Side-chain swaps in a minibinder against a bacterial leucine rich repeat variant

The starting design was an 86-residue minibinder that lay against its target, a bacterial leucine rich repeat variant, mainly through its second and third helices. All complexes described here were modeled, and the binding outcomes drawn from them are predictions rather than measurements.

Target sequence: MIDNIKEYIKLADSDDLEDNNRTKIEQLSSEVISEIIHNYPERKAWLVHNKYIPIDVLKLLCKDKNSDVRFTVAMKNKNDRYIFEILMNDPDFSIRMAVVRNKRIPIDLLKKMVNDKDDEISKEAMRILKLRDSAL

Starting binder sequence: DDDDDDDDDEYEERLRKIIQAYDDMEKIVERMRKKGGLSSKEKEQFIREFWRKHGKASDEFDDDDDDDNDEYALVWSSFRSAILSR

Co-folded model of the target and the binder:
């Protein structure tokens, strides 16, 4: 567990890839998460890559003003329906594309994205839907 | 030891694809520098080009484990951030 903000920053900023990896694979204390959200907003996107990040933190960050943070949330494999419903309507093309390509998206939401105003998103949603609906 | 000496497993192919994606990211960023900056429309075009080339690679991964997908999530997040920050 990483329970100290100074340790987190040292590991995240290290030139050693194993140190960087610790920030992704070790559980973070609620104090470290709170410190990043409130005092280190530039680190929010990296925080999302943590394997043990609580779903409630993802629900907060999927509404973040910074599209880099929202995009990183869209890429998570453990997003729930609440997060997908928010992000599938995001004004940013790349966030909606990440939602369409996320393997965890509920099929009924993917069907709705066939009607996306962006032609590339609509076509990708149709392509993935055909792959999922193949009974044979 | 008794392991395959040439390391020809599925992991090596994943690594090659990730390395190629980072190499392509560096090339696109260098093109941006030569242009002296990009409009929001041009940035979006580079993001779309990157998705067209590398986006299907995630379809080939078994992603039952969050760790298997994180490598591509890092590539996408890094690329998008690099493009938008310019």
């Amino acid at each position: 567990m990483i329970d100290n903000i100074k340790e987190y920053i040292k590991l995240a900023d290290s030139d050693d890839l194993e140190d960087n990896n610790r920030t992704k694979i070790e559980q973070l204390s609620s104090e470290v998460i709170s410190e990043i959200i409130h005092n280190y907003p530039e680190r929010k996107a990296w925080l999302v890559h943590n394997k043990y990040i609580p779903i409630d933190v993802l629900k907060l960050l999927c509404k973040d003003k910074n599209s880099d943070v929202r995009f990183t949330v869209a890429m998570k494999n453990k997003n729930d329906r609440y997060i997908f419903e928010i992000l599938m309507n995001d004004p940013d093309f790349s966030i909606r594309m990440a939602v369409v390509r996320n393997k965890r998206i509920p099929i009924d939401l993917l069907k709705k994205m066939v009607n996306d105003k962006d032609d590339e998103i609509s076509k990708e949603a149709m392509r993935i839907l055909k792959l999922r609906d193949s009974a044979l | 030891d008794d392991d395959d000496d040439d390391d020809d497993d599925e992991y090596e192919e994943r690594l090659r694809k990730i390395i190629q994606a980072y190499d392509d990211m560096e090339k696109i960023v260098e093109r941006m520098r030569k242009k002296g900056g990009l409009s929001s429309k041009e940035k979006e075009q580079f993001i779309r080009e990157f998705w067209r080339k590398h986006g299907k690679a995630s379809d080939e991964f078994d992603d039952d484990d969050d760790d298997d997908n994180d490598e591509y999530a890092l590539v996408w997040s890094s690329f998008r951030s690099a493009i938008l920050s310019r």

On binder helix 2, R48 rested against target F93 and formed salt bridges with D118 and E120, R52 also paired with E120, and W51 lay on M97 and R101. In the following loop, the backbone of G55 hydrogen-bonded to target R101, and D59 paired with R127. On helix 3, D67 paired with target K51, while A73, L74 and W76 covered target M75, W46, H49 and F71. Binder R80 lay along target F71, with hydrogen bonds to S67 and S94 and salt bridges to D68 and D92.

Each variant was compared with the parent sequence, meaning the best design up to that point. All swaps refer to binder positions.

The first variant combined E44->I, W51->L and L84->A, and was predicted to destabilize the complex greatly. Binder E44 had sat near the like-charged target D118, W51 had covered M97 and R101, and L84 had grazed S67 and D68. The variant could not be placed reliably on the target, so its contacts were unknown and no single swap could be blamed.

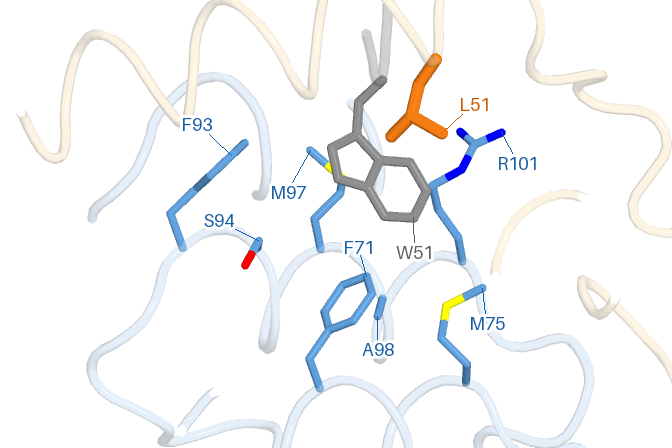
W51->L is overlaid on the earlier design's pose near target M97 and R101, with the old side chain gray, the new one orange and target residues blue. The close-ups each come from a single predicted structure, whose polar contacts are dashed; only those that persist from model to model count as bonds in the text.

For W51->L, K56->G and S77->T, the likely result was no change in binding. Binder L51 lay against target S94 and M97, and its backbone hydrogen-bonded to R101, while the bond from G55 was lost. G56 removed a positive charge near target R127, and T77, like the serine, only brushed H49, F71 and T72. Leucine thus appeared tolerable at position 51, at least in this company.

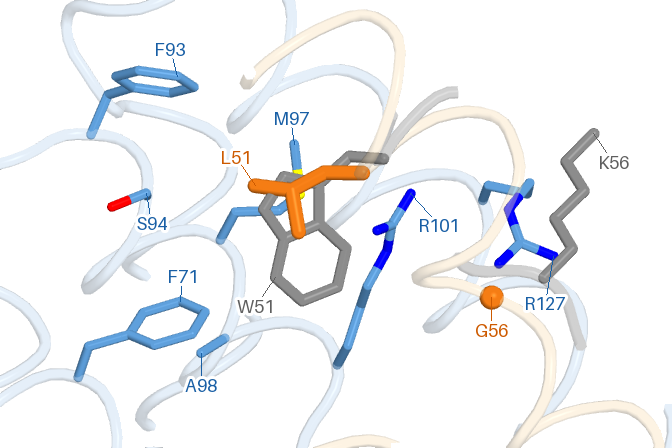
W51->L and K56->G are shown with target S94, M97, R101 and R127.

With W51->F, H54->Q and G55->E applied, binding was expected to strengthen greatly. Binder F51 nestled against target F71, S94 and M97 and hydrogen-bonded to R101 through its backbone. E55 gave up the glycine's bond to R101 but lay along target R127 in a salt bridge, despite the nearby acidic E124. Q54 only skimmed R101, which the histidine had not steadily reached. Elsewhere, binder E44 and I47 met target F93, and the D59 backbone bonded to K103. A better-fitting ring and a new charge pair were both plausible contributors, though neither was tested alone. This variant became the parent sequence.

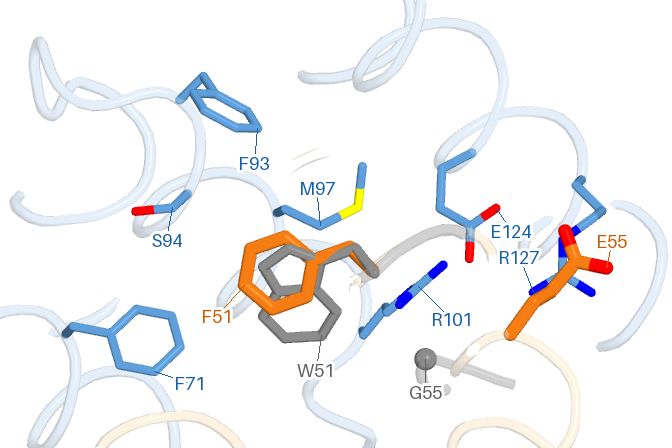
W51->F and G55->E are shown with target F71, S94, M97, E124 and R127.

The variant carrying D24->L, I28->V and D66->E lost predicted affinity. Positions 24 and 28, on helix 1, had no lasting contact with the target before or after, and loop residue 66 grazed target N77 as either acid. Binder F51 and S77 even gained contacts, with target R101 and T72 respectively, so the interface did not explain the decline.

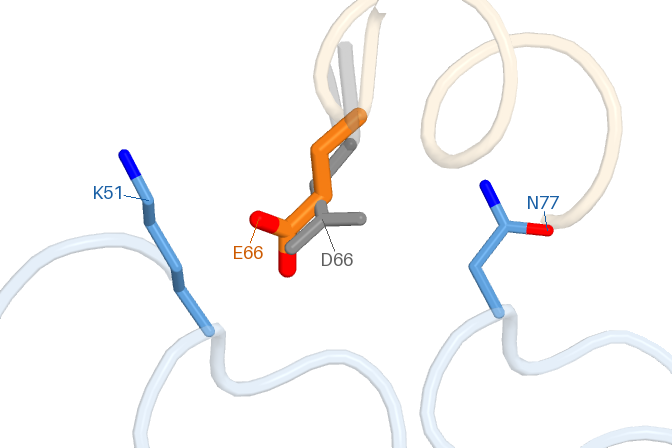
D66->E is shown with target K51 and N77.

Introducing F51->T, R52->Y and W76->F sharply decreased predicted affinity, and no dependable binding arrangement emerged. Threonine was probably too small and polar to replace the F51 ring among target F71, S94 and M97. Tyrosine could not preserve the R52 salt bridge to target E120, and phenylalanine offered less surface than W76 had laid on F71 and M75. Their separate effects were unresolved.

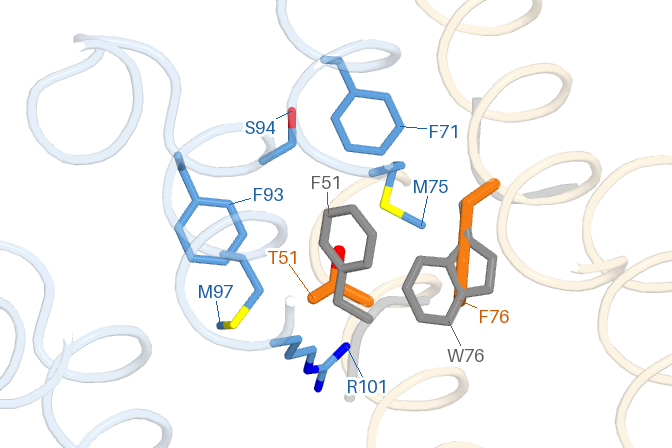
F51->T and W76->F are shown with target F71, M75, S94 and M97.

The E44->Y, I47->Y and S77->Y variant was judged far worse in predicted binding. In the parent sequence, E44 and I47 had rested on target F93, and S77 on F71. The bulky tyrosines may have crowded these close approaches, but the model settled on no trustworthy complex in which to check this.

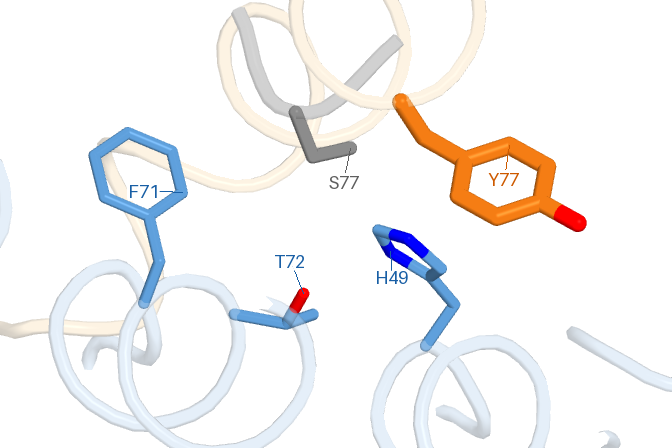
S77->Y is overlaid on the earlier design's pose beside target H49, F71 and T72.

Together, M32->A, E60->D and W76->M were predicted to stabilize the complex. Position 32 on helix 1 remained away from the target, and loop residue 60 still only brushed K103. Binder M76 covered target F71 and M75 as the tryptophan had, and Y72 now also rested on M75. Binder E44 and I47 lost contact with target F93, as did F61 with K103. Flexible methionine may have fitted this hydrophobic patch more easily than a large rigid ring, although it was not isolated. All three swaps were carried forward.

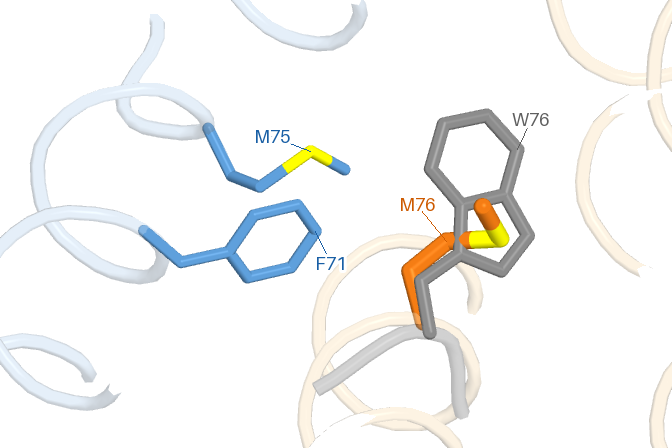
W76->M is shown with target F71 and M75.

For F61->Y with D66->E, binding was likely unchanged. Binder F61 had lacked a steady partner, whereas Y61 hydrogen-bonded to target K103, and E66 moved from the edge of N77 to lie against K51. The new bond came from the backbone and did not use the tyrosine hydroxyl. The parent sequence was retained.

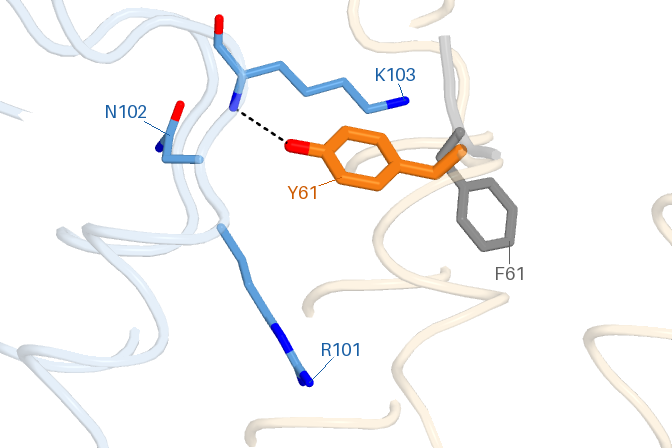
F61->Y is shown with target R101, N102 and K103.

When E13->R, F61->Y and D66->E were applied together, binding was expected to stay about level. The charge reversal on helix 1 lay outside the interface. Binder Y61 again bonded to target K103 through its backbone and also leaned on it, while E66 merely grazed N77. Its earlier contact with target K51 therefore seemed incidental.

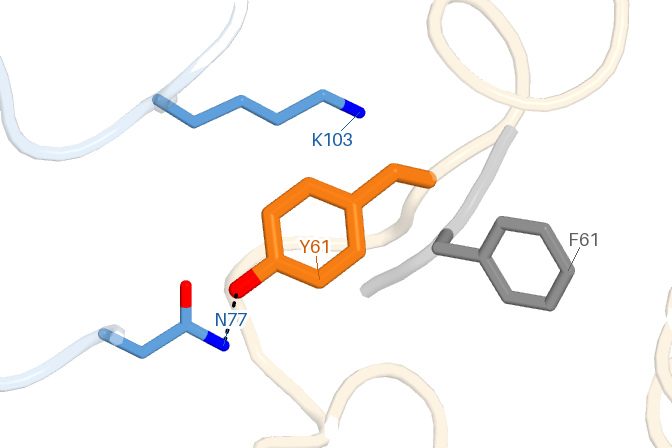
F61->Y is shown with target N77 and K103.

The L15->M and D68->V variant kept its predicted affinity. Neither binder position, on helices 1 and 3 respectively, engaged the target steadily before or after. Even exchanging an acid for a hydrophobic side chain apparently mattered little there.

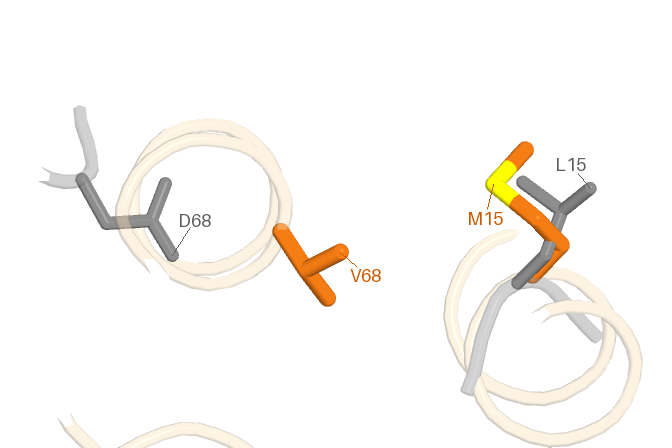
L15->M and D68->V are shown with no target residue close enough to be drawn.

Introducing R52->Q, D60->E and R80->E greatly decreased predicted affinity and left the binder without a credible placement. Glutamine removed the charge that paired with target E120, and position 60 had only skimmed K103. Binder R80 had hydrogen-bonded to target S67 and S94 and formed salt bridges with D68 and D92. A glutamate there would face those acids with a like charge, which made it the likeliest cause, though not an isolated one.

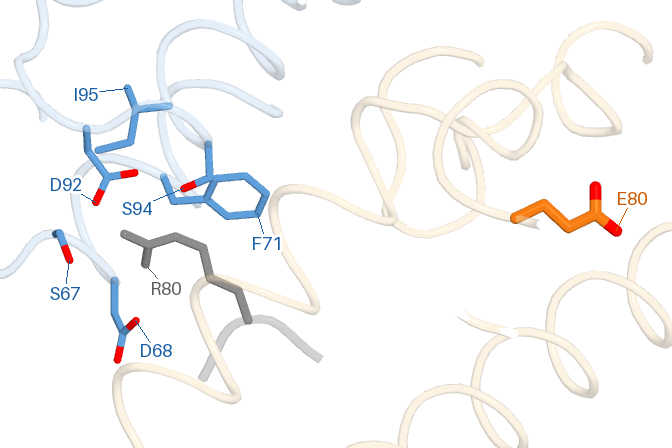
R80->E is overlaid on the earlier design's pose among target S67, D68, F71, D92 and S94.

The D67->Q and Y72->W variant was judged equivalent to the parent sequence in predicted binding. Binder Q67 lost what had become a faint contact with target K51, and W72 met M75 more lightly than the tyrosine had. Binder S58 left target R101, but E71 formed a salt bridge with K24, and E44 and I47 returned to F93. These gains and losses may have offset each other.

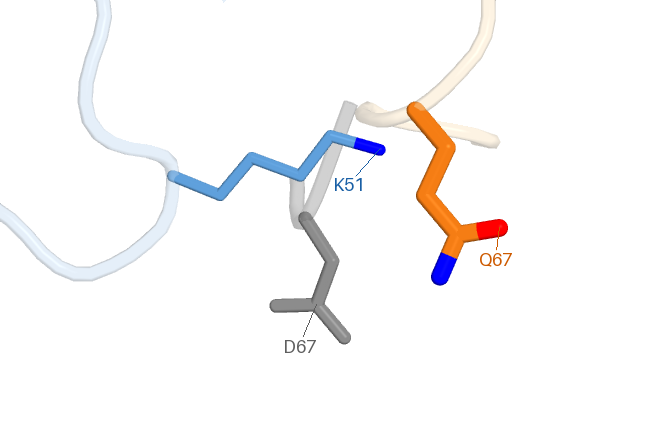
D67->Q is shown near target K51, with the old binder overlaid on the new pose.

The pair D5->E and K56->G was predicted to stabilize the complex. Neither original residue had a steady target contact; E5 still had none, and G56 just reached target R127. The larger changes lay elsewhere. Binder I47 regained target F93, and N69 rested on N77 and hydrogen-bonded to the M75 backbone. Binder E44 moved away from the like-charged D118, and S58 left R101. Glycine may have let the loop settle differently, but K56->G had brought no net gain with other swaps in an earlier parent sequence, so its role was uncertain. Both swaps were carried forward.

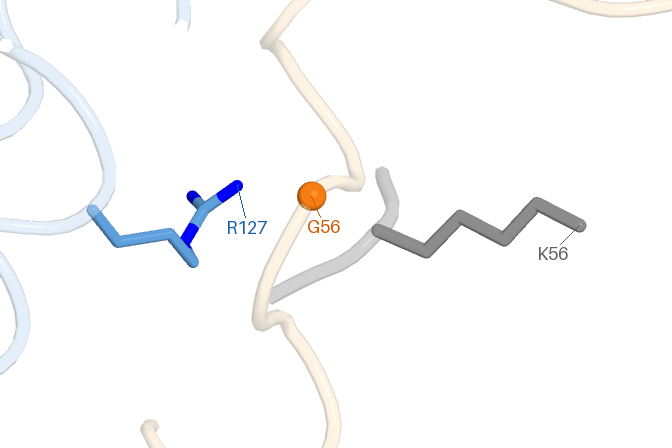
K56->G is shown with target R127.

For the reversions E5->D, E55->G and M76->W, the likely result was much worse binding. Position 5 stayed clear of the target. Binder G55 only brushed target R101 and R127, forfeiting the glutamate's salt bridge. W76 reached target R101 as well as F71 and M75, but Y72 lost its hold on M75, and a new backbone bond from S58 to K103 evidently did not compensate. The result supported E55 and M76 without separating their contributions.

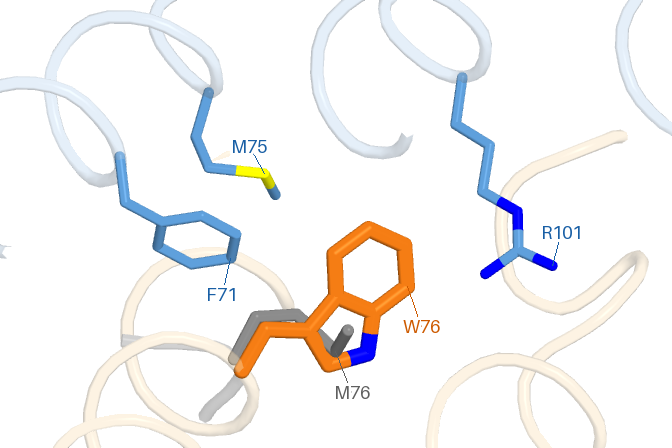
M76->W is shown with target F71, M75 and R101.

With S58->M and D66->E applied, binding was expected to persist largely unchanged. Binder S58 had skimmed target R101 and K103, and the longer methionine skimmed only K103. E66 traded a slight contact with target N77 for one with K51. Both loop positions appeared peripheral.

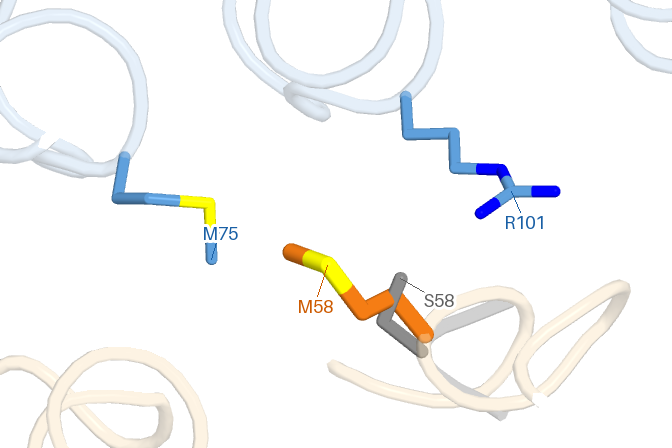
S58->M is shown with target M75 and R101.

The E13->R, I47->L and F79->L variant lost a great deal of predicted affinity. Binder L47 still rested on target F93, and positions 13 and 79 stayed off the interface. Binder S77 and S81 even gained hydrogen bonds, to target T72 and D68. The contacts did not account for the loss. Because R13 had been tolerated earlier, one possibility was that L47 or L79 disturbed the binder's own packing.

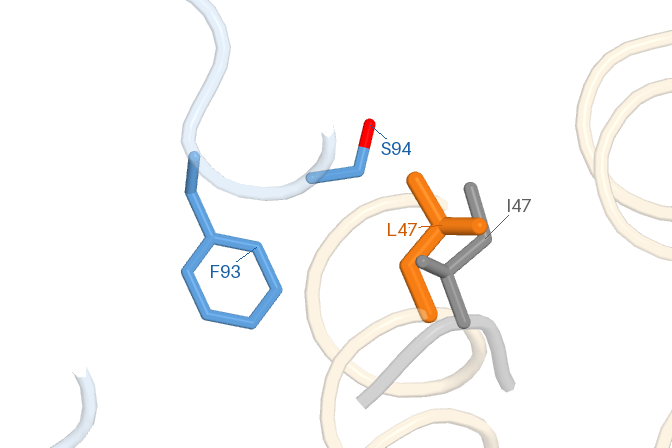
I47->L is shown with target F93 and S94.

Introducing G56->I, Y72->F and L84->F greatly decreased predicted affinity, and the complex could not be modeled with confidence. Branched isoleucine may have restricted the loop near target R127. F72 lacked the hydroxyl of the tyrosine that had lain on target M75, and F84 added bulk where leucine had only grazed S67 and D68. The responsible swap could not be identified.

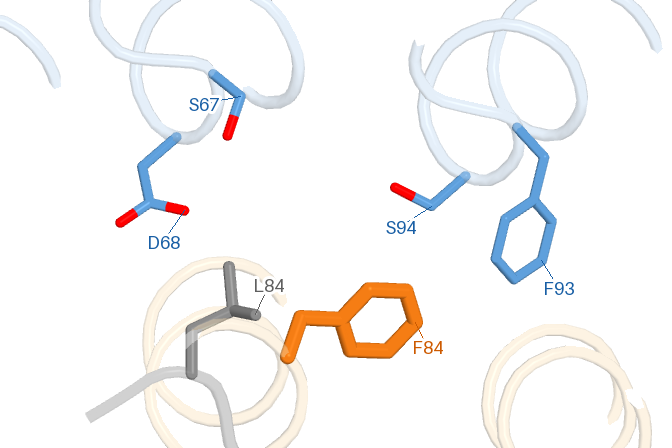
L84->F is shown with target S67, D68, F93 and S94.

The G56->M, D59->E and F61->Y variant was judged worse in predicted binding. Binder M56 lost the glycine's slight contact with target R127. E59 kept its salt bridge to R127 and reached L131, and Y61 lay against R132, but both positions lost their backbone bonds to K103. Binder N69 gained a hydrogen bond to target N77, while E44 again approached D118. Since Y61 had been tolerated before, the swaps at 56 and 59 were the likelier reason for the loop's release of K103.

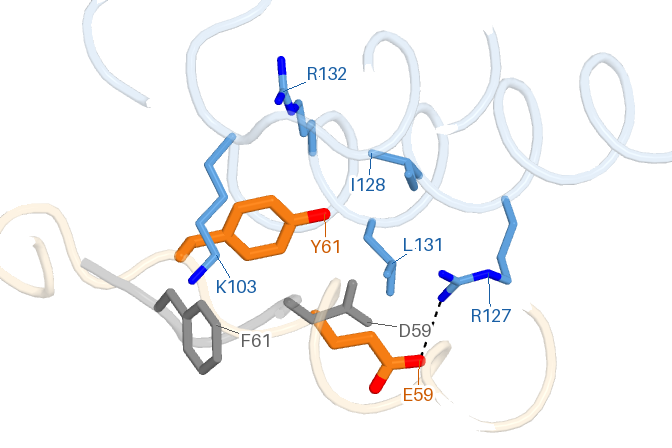
D59->E and F61->Y are shown with target K103, R127, L131 and R132.

The best design overall carried D5->E, M32->A, W51->F, H54->Q, G55->E, K56->G, E60->D and W76->M. It was predicted to bind far better than the starting design, and its interface was modeled with confidence.

Final binder sequence: DDDDEDDDDEYEERLRKIIQAYDDMEKIVERARKKGGLSSKEKEQFIREFFRKQEGASDDFDDDDDDDNDEYALVMSSFRSAILSR

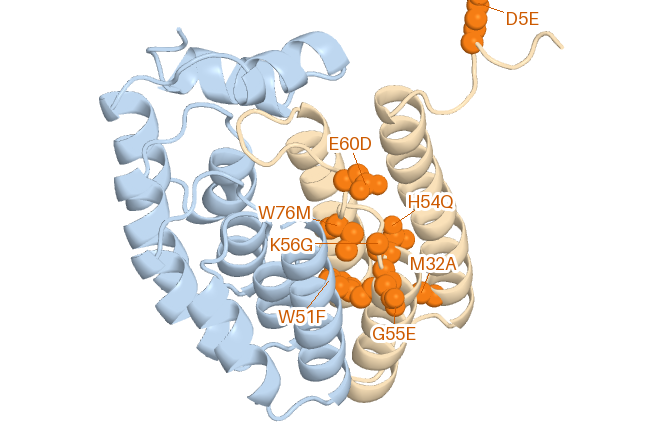
The whole final complex is shown with the target pale blue, the binder pale orange and the side chains that differ from the start as orange spheres.

Taken together, the predictions favored a hydrophobic center flanked by complementary charges. In the center, they favored phenylalanine at binder position 51 against target F71, S94 and M97, and methionine at 76 against F71 and M75. Around these, binder I47 covered target F93, Y72 and A73 covered M75, L74 covered W46 and H49, and a small residue at 77 sat against F71. The target's acids were best met by arginines, with binder R80 at D68 and D92, R48 at D118 and E120, and R52 at E120. Target R127 was matched by acids at binder positions 55 and 59, in a loop that had glycine at 56 and held K103 through its backbone.

The predictions disfavored variants that removed or reversed these charges, put a small polar residue at 51, added large rings at 44, 47, 77 or 84, or replaced G56 with a bulky hydrophobic residue. Swaps at 58, 61 and 66 offered no predicted gain, and positions off the interface were not always safe to change. Because every variant combined swaps, these preferences remained inferences about individual positions.